# Fitting an antibody to a helical face of ribosomal protein eL30

A surface that mixes charged and oily side chains poses a double problem: a binder must cover the hydrophobic groups without stranding the polar ones. The site considered here, on the large ribosomal subunit protein eL30 from Thermoprotei, is such a surface. Two helical stretches and a short loop present tyrosines, leucines and isoleucine among lysines and an aspartate. All structures and binding outcomes below are computational predictions, not experimental measurements.

Target sequence: MSSKTVSLDDEIRLLIKTGKVIIGAKRAVRALKIGKAKGVVIADKIPPWIEGDVLYYAKLGGVKVIRYGKTSYELGTTCGKPFPISTIAILDPGESRLLEEGE

Starting antibody Fv: VH: EVQLQESGPSLVKPSQTLSLTCSVTGVSVTSAFLNWIRKFPGNKFEYMGYINSGGSISYNPSLKSRISFTRDTSKNQFYLKLNSVTTEDTATYYCAIVHGSIWGAGTTVTVSS VL: DVVMTQSPVSLPVSLGDQASISCRSSQSLVDSDGFILLHWFLQKPGQSPKLLIYKASTRESGVPDRFSGSGSGTDFTFKISRVEAEDLGVYFCFQILKTPYTFGGGTKLEIK

Here is the predicted structure of the unmutated complex.
């Protein structure tokens, strides 16, 4: 088995499996507002008002924003859900390394 | 639902330390961005500072020499201490999660001999 | 500190009137990402503050559309298109660009 970097999709799957998250834009923004979120994942090409609020409250709370780089349909599939997902608030990363600093 | 409730003395003598408690329900104090804010007579608010979920603290510079924040995770409480109070510290004190628009009911503290 | 200047101090109205409240900041409230870090909130007697407008012009969830905010930079306006009895209280602007966060002096909306 070659040594290679774990993909973003694999890190998100691990987050869902071992961590604690809130899925959905409205609920995720609420978690950011109160300071409960330790990080947030956003899909590409999401509605501007959702992206605006997520970025705004993440900035106010000093919370890392992880851009998935793919659509909400692809993020939904990666999370094992039958619906599109625009936004995931991370409450506990579990074994996922999504919130690790540059290392 | 997240709720905040302030408690502490209603009367404090000048030069004493004011100690207030914010009791937090519906969220852990280590999972909330908690603030102290006070309102003076005459509708003048003053932001006193915050502690974020990670424990980083920022104080209003005008209070920095006199103020401290702490948390107790087992009691789920957030504390304010304000040293060397004067009559000018008479105010209603609020704990709040400002960005979530969650405020306690406030507790009025009078500083008088 | 960012100084917030709010006017008028008192605004007597009749029910159904329009109301307009002004807020000025001593420096721009636009951050490096283009966000406008200005809130409007209402405090009724004996109640906790309630957020009405964030980002200068965005209504908080559940806030009626008769409430609006506008402005950028240093000059901001809050309006009520038709005042209702439940709107009475003291309105504040509040900047969150720089700590310490600072407030306007309040505008009391009251019946003539």

Binder residues are labelled HC (heavy chain) or LC (light chain), and unlabelled residues belong to the target. Numbering is sequential along each chain. Each variant is built from, and compared with, the best design so far, called the working design.

## The CDR-H3 loop and its neighbours

The first variant combines HC isoleucine 97 to tyrosine with LC tyrosine 54 to histidine, and the predicted outcome for target engagement is a large loss. In the starting design, HC Ile97 rests against Ile34, while LC Tyr54 hydrogen-bonds to Asp53 and lies against Tyr56 and Tyr57. The variant cannot be placed reliably on the target, so its contacts are unknown, and either mutation could be responsible.

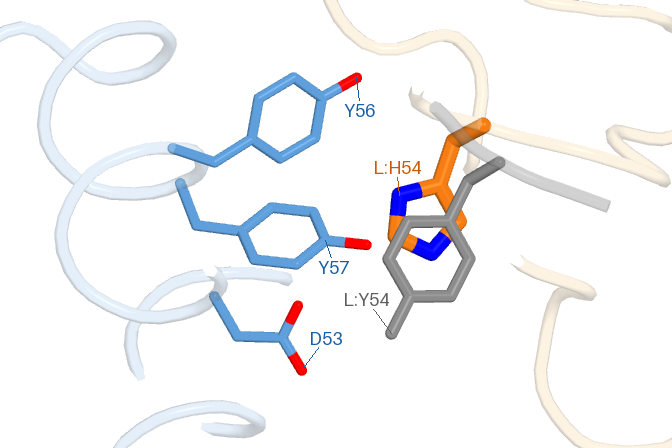
LC tyrosine 54 to histidine near Asp53, Tyr56 and Tyr57, with the old side chain gray, the new one orange and target residues blue. In every panel, a dashed line is a polar contact in that particular model; the discussion ignores those that don't recur across predictions.

In terms of modelled binding, HC histidine 99 to threonine with HC isoleucine 102 to valine is a long step backward. HC His99 lies against Lys33, Tyr57 and Leu60, whereas HC Ile102 only grazes Arg30 and Ile34. Both replacements are smaller and may leave gaps, but no dependable complex emerges to confirm this.

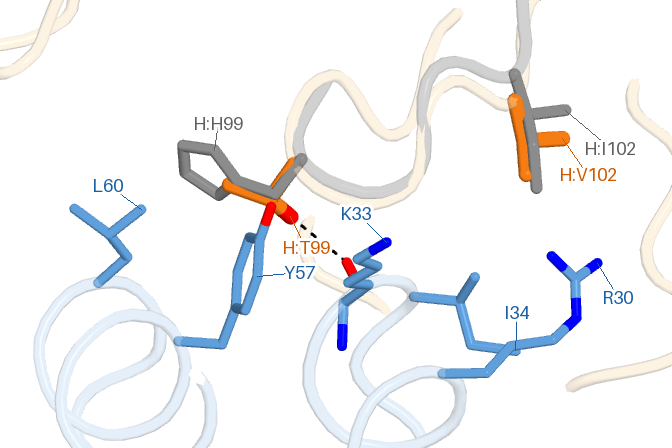
HC histidine 99 to threonine and HC isoleucine 102 to valine, with Arg30, Lys33, Ile34, Tyr57 and Leu60.

With HC alanine 32 to asparagine and LC phenylalanine 35 to serine, the binder is expected to bind worse. HC Ala32 only brushes Ile34 and Gly35, but LC Phe35 covers Leu55 and Tyr56, which a small polar serine could hardly do. The variant's position is uncertain, so that explanation is tentative.

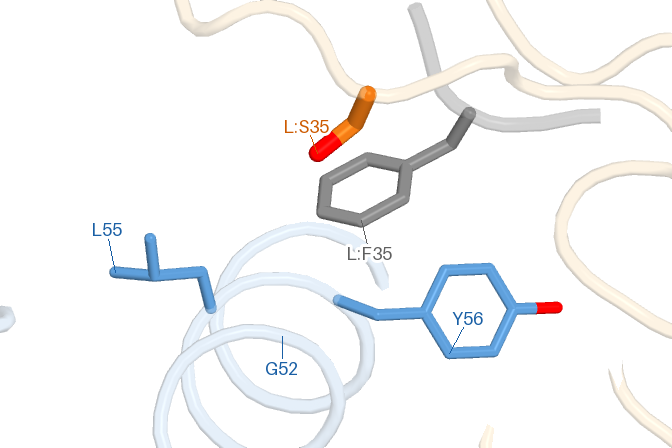
LC phenylalanine 35 to serine, with Gly52, Leu55 and Tyr56.

The predicted outcome of HC serine 31 to threonine with HC serine 101 to asparagine is a large improvement. HC Thr31 gives up the serine's contacts with Lys36 and leans on Lys38. Where HC Ser101 has no steady partner, the longer asparagine reaches Lys33 and hydrogen-bonds to its backbone.

The neighbours adjust too. HC Val2 meets Ile34, HC Val98 meets Leu60, and HC His99 leaves Lys33 and Tyr57 to bond with the Leu60 backbone, while HC Phe33 loses its backbone bond to Ile34. The gain may come from this broader reseating and cannot be assigned to either mutation alone. Both enter the working design.

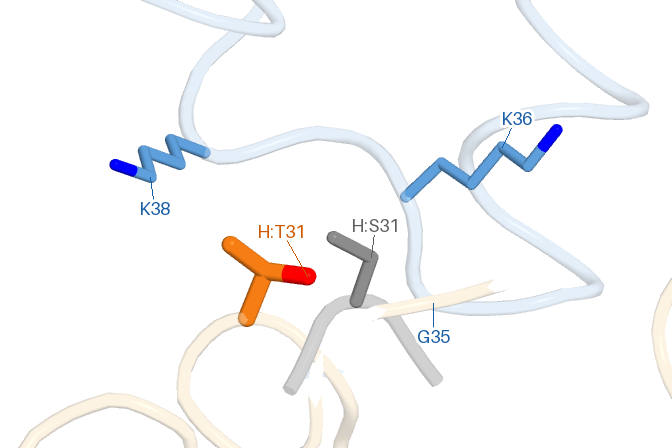
HC serine 31 to threonine, with Gly35, Lys36 and Lys38.

## Around the target's Lys33 and Asp53

For modelled binding, HC asparagine 101 to tyrosine with LC tyrosine 54 to valine is a major setback. The pair removes the amide that bonds to the Lys33 backbone and the phenol that bonds to Asp53. Both losses are plausible causes, but no trustworthy structure results.

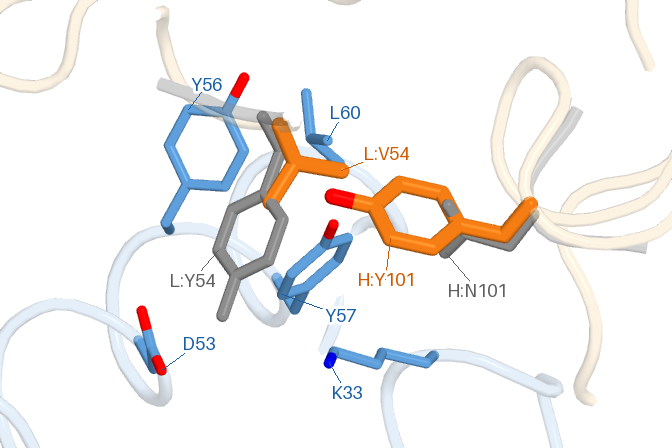
LC tyrosine 54 to valine and HC asparagine 101 to tyrosine, laid onto the earlier design's pose, with Lys33, Asp53, Tyr56, Tyr57 and Leu60.

Given HC asparagine 101 to isoleucine and LC leucine 38 to isoleucine, the antibody is predicted to bind far worse. The binding geometry is again unresolved. LC Leu38 hardly reaches Tyr56, so suspicion falls on HC Ile101, whose side chain cannot hydrogen-bond, although an indirect effect of the LC mutation remains possible.

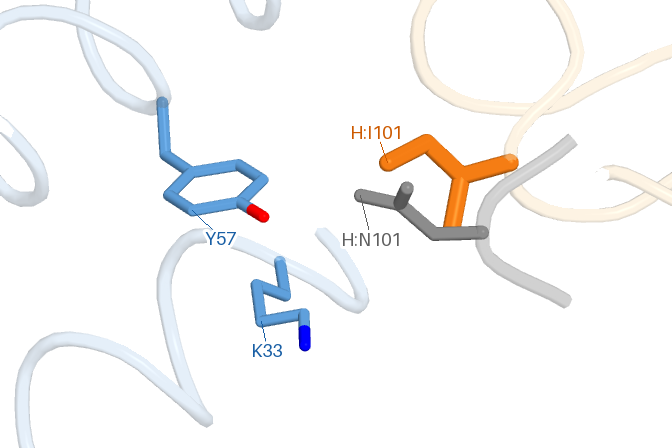
HC asparagine 101 to isoleucine, with Lys33 and Tyr57.

The computed result of LC tyrosine 54 to aspartate is a large loss of engagement. The tyrosine spans Lys33, Asp53, Tyr56 and Tyr57, whereas the aspartate makes only a hydrogen bond to Tyr57 and brings negative charge near Asp53. The antibody shifts, gaining HC contacts with Gly35 and Gly61 but losing those of HC Val2 with Ile34 and HC Val98 with Leu60. This single mutation suggests that the framework tyrosine helps position both chains.

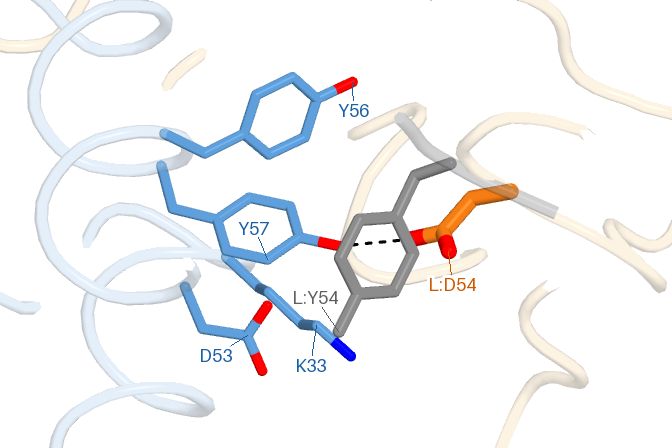
LC tyrosine 54 to aspartate, with Lys33, Asp53, Tyr56 and Tyr57.

In predicted binding, HC alanine 32 to threonine with LC tyrosine 54 to tryptophan falls far behind the working design. Threonine adds bulk where alanine just reaches Gly35. Tryptophan stays aromatic but is wider and lacks the hydroxyl that serves Asp53. With no reliable placement, neither effect can be singled out.

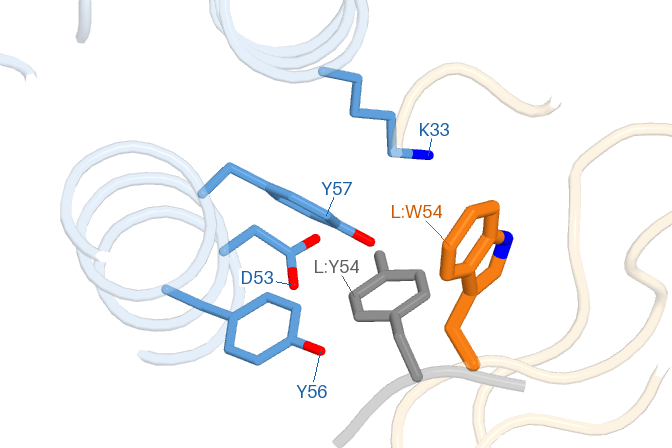
LC tyrosine 54 to tryptophan, with Lys33, Asp53, Tyr56 and Tyr57.

As for LC lysine 55 to valine, the binder is expected to bind much worse. The lysine forms a salt bridge with Asp53 and lies along Tyr56. The variant's contacts cannot be established, but valine has neither the charge nor the reach for this double role.

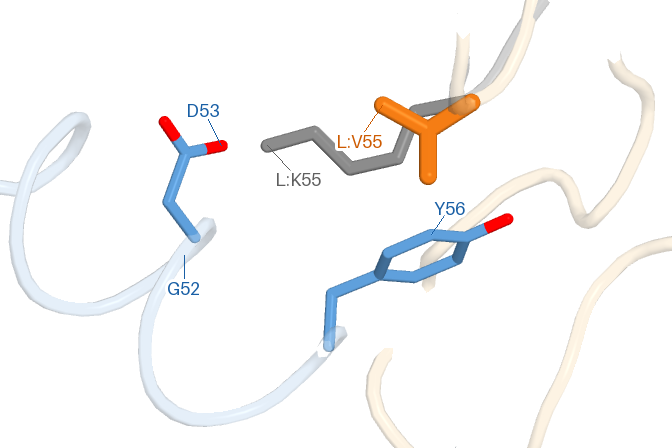
LC lysine 55 to valine, laid onto the earlier design's pose, with Gly52, Asp53 and Tyr56.

## The helix from Tyr56 to Gly61

The predicted outcome of HC phenylalanine 33 to glutamine with HC valine 98 to threonine is an improvement. HC Gln33 keeps the ring's contact with Gly61. HC Thr98 retains the valine's contact with Leu60, adds Tyr57 and hydrogen-bonds to the Lys33 backbone. HC Asn101 switches its own bond from that backbone to Tyr57, and HC Val27 settles against Gly35.

Threonine has nearly the shape of valine, so it can plausibly add a hydrogen bond without spoiling the fit, though its share of the gain is not isolated. Both mutations are carried forward.

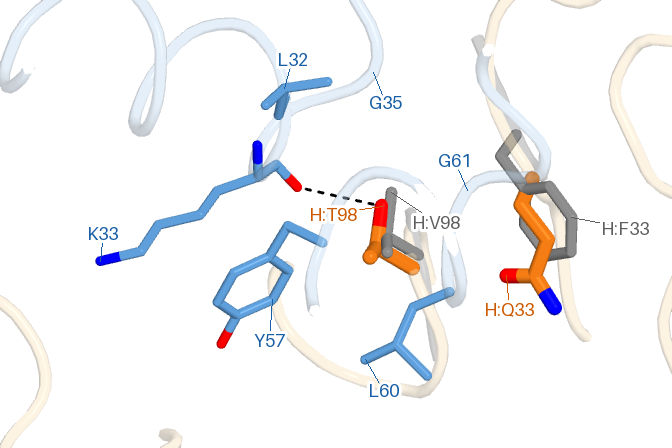
HC valine 98 to threonine and HC phenylalanine 33 to glutamine, with Leu32, Lys33, Gly35, Tyr57, Leu60 and Gly61.

In terms of modelled binding, LC phenylalanine 35 to tryptophan is a large step backward. The bigger ring still meets Leu55 and Tyr56 but trades Gly52 for Lys59. A snug fit over the glycine may matter, although this modest exchange does not fully explain so large a loss.

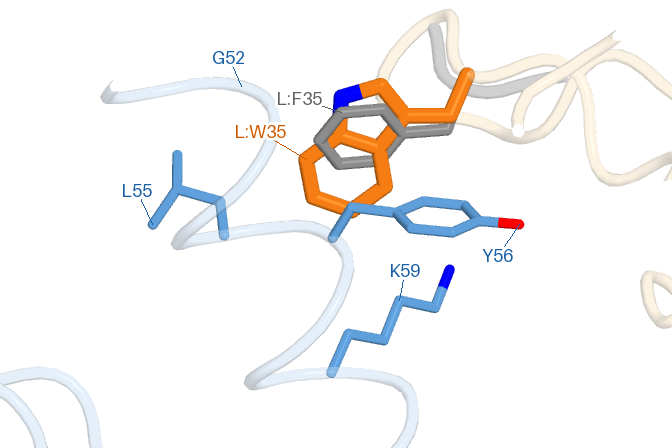
LC phenylalanine 35 to tryptophan, with Gly52, Leu55, Tyr56 and Lys59.

With LC leucine 37 to phenylalanine, the binder is predicted to bind better. Leucine reaches only Tyr56, while phenylalanine also covers Lys59 and Leu60, one turn along the helix. The broad ring probably buries more nonpolar surface, including the lysine's hydrocarbon stem. This mutation joins the working design.

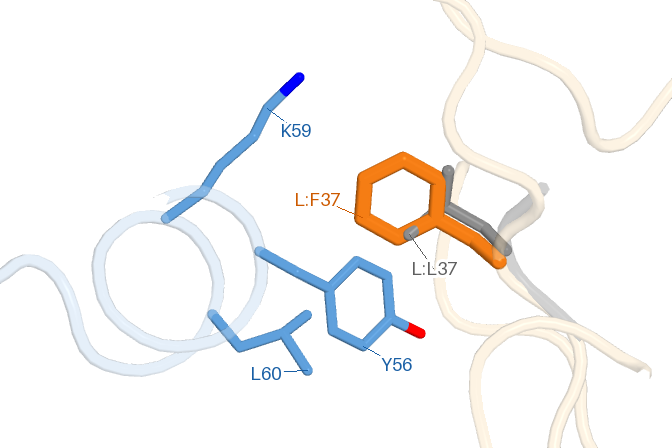
LC leucine 37 to phenylalanine, with Tyr56, Lys59 and Leu60.

The computed effect of LC histidine 39 to tryptophan with LC lysine 55 to tryptophan is a severe loss. Both original residues flank Tyr56, the histidine hydrogen-bonding to it and the lysine pairing with Asp53. Crowding and the missing charge are likely reasons, but the variant yields no credible binding mode.

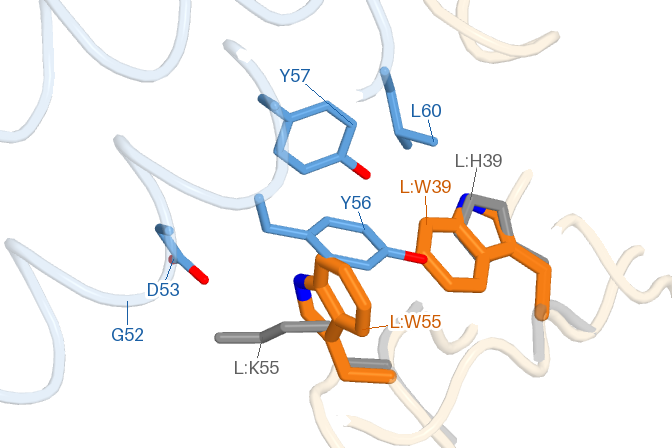
LC lysine 55 and LC histidine 39, each to tryptophan, laid onto the earlier design's pose, with Gly52, Asp53, Tyr56, Tyr57 and Leu60.

## The target's loop and the rim of the site

For predicted binding, HC histidine 99 to isoleucine with HC isoleucine 102 to glutamate is a step down. HC Glu102 keeps contact with Ile34 and gains a salt bridge to Arg30. However, HC Ile99 loses the histidine's bond to the Leu60 backbone and scarcely reaches that residue, and HC Gln33 lets go of Leu60 and Gly61. The new ion pair apparently cannot offset the loosened end of the helix.

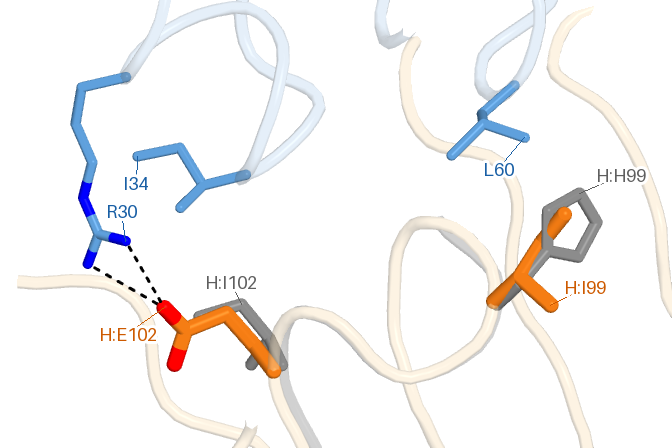
HC isoleucine 102 to glutamate and HC histidine 99 to isoleucine, with Arg30, Ile34 and Leu60.

As for HC serine 53 to lysine, the antibody is expected to bind about as well as before. The serine has no steady partner in the working design, and lysine only skims Lys38, Gly62 and Val63, consistent with a peripheral position. The serine stays.

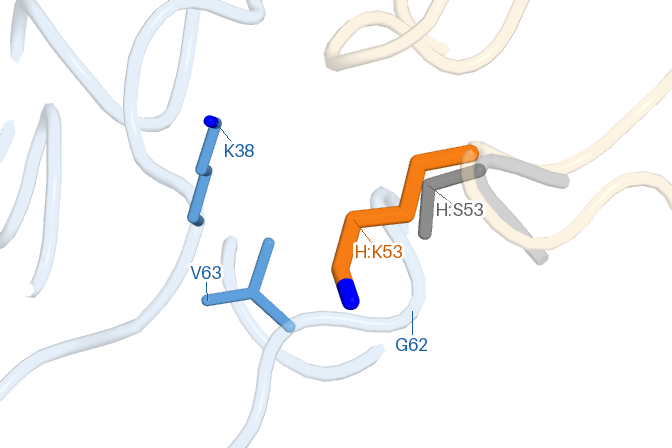
HC serine 53 to lysine, with Lys38, Gly62 and Val63.

The predicted outcome of HC alanine 32 to methionine with LC glutamate 60 to tyrosine is a large loss. Methionine touches Gly35 as alanine does, and tyrosine still lies against Lys33 but cannot replace the salt bridge. HC Gln33 also loses its bond to Leu60, and HC Asn101 returns from Tyr57 to the Lys33 backbone. Lost charge pairing, added bulk or both may be responsible.

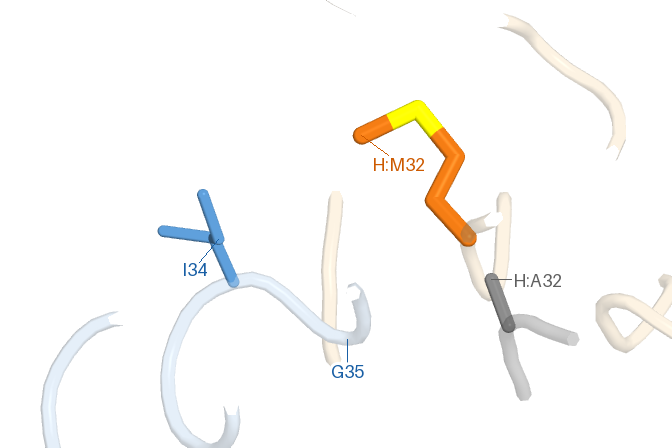
HC alanine 32 to methionine, with Ile34 and Gly35.

In modelled binding, LC tyrosine 54 to glutamine is a step backward. The tyrosine now hydrogen-bonds to both Lys33 and Asp53, while glutamine retains only contact with Tyr57. HC Thr98 and HC Asn101 also lose their hold on Tyr57, and LC His39 sits less closely against Tyr56. Polarity alone seems no substitute for a hydroxyl held on a rigid ring.

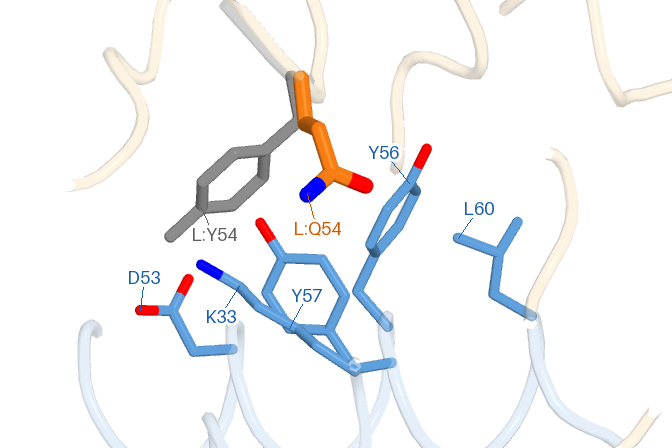
LC tyrosine 54 to glutamine, with Lys33, Asp53, Tyr56, Tyr57 and Leu60.

With HC valine 27 to glutamate and LC phenylalanine 35 to methionine, the binder is predicted to bind far worse. HC Glu27 gains a salt bridge to Lys36 and moves from Gly35 to Ile34, but HC Val2, HC Thr31 and HC Ala32 lose contacts around the loop. LC Met35 keeps Leu55 and Tyr56 yet misses Gly52, as tryptophan does. Either disturbance could outweigh the new salt bridge.

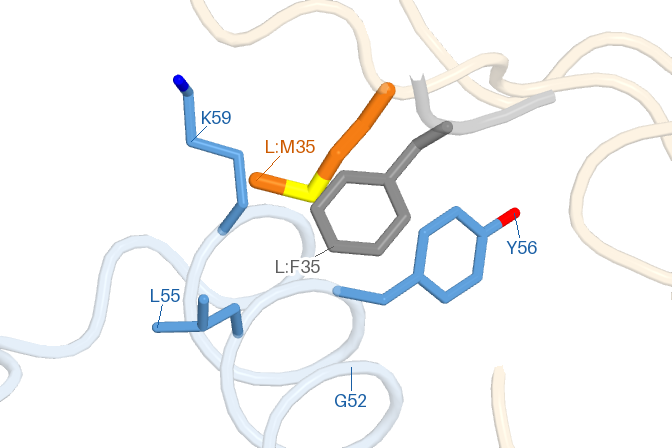
LC phenylalanine 35 to methionine, with Gly52, Leu55, Tyr56 and Lys59.

## What the site asks of a binder

The best design carries HC Thr31, HC Gln33, HC Thr98, HC Asn101 and LC Phe37. Its interface is modelled with confidence, and its predicted binding is far better than the starting antibody's.

Final sequence: VH: EVQLQESGPSLVKPSQTLSLTCSVTGVSVTTAQLNWIRKFPGNKFEYMGYINSGGSISYNPSLKSRISFTRDTSKNQFYLKLNSVTTEDTATYYCAITHGNIWGAGTTVTVSS VL: DVVMTQSPVSLPVSLGDQASISCRSSQSLVDSDGFIFLHWFLQKPGQSPKLLIYKASTRESGVPDRFSGSGSGTDFTFKISRVEAEDLGVYFCFQILKTPYTFGGGTKLEIK

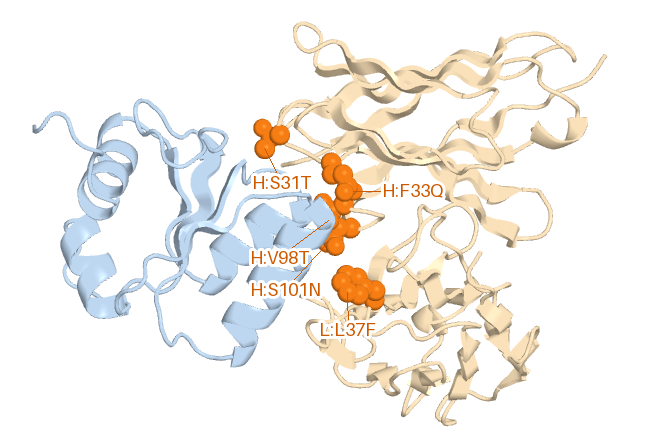
The final complex, with the target pale blue, the binder pale orange and side chains that differ from the start as orange spheres.

The predictions favor closely fitted aromatic cover for the helix bearing Tyr56. That means phenylalanine at LC 35 over Gly52 and Leu55, phenylalanine at LC 37 reaching Lys59 and Leu60, and tyrosine at LC 54 linking Lys33 and Asp53. The favored design also answers the nearby charges, with LC Lys55 facing Asp53, LC Glu60 facing Lys33 and LC Asp31 facing Lys59, while LC His39 bonds to Tyr56.

From the heavy chain, the predictions favor polar side chains at HC 33, 98, 99 and 101, which hydrogen-bond to Tyr57 and to the backbone at Lys33 and Leu60. Compact residues at HC 27, 31 and 32 fit the loop, and HC Val2, HC Ile97 and HC Ile102 cover Ile34. Many of these preferences rest on paired mutations or modelled contacts alone.

The predictions argue against replacing LC Tyr54 or LC Lys55, putting tryptophan around Tyr56, and adding salt bridges at the rim when close contacts elsewhere are lost in exchange.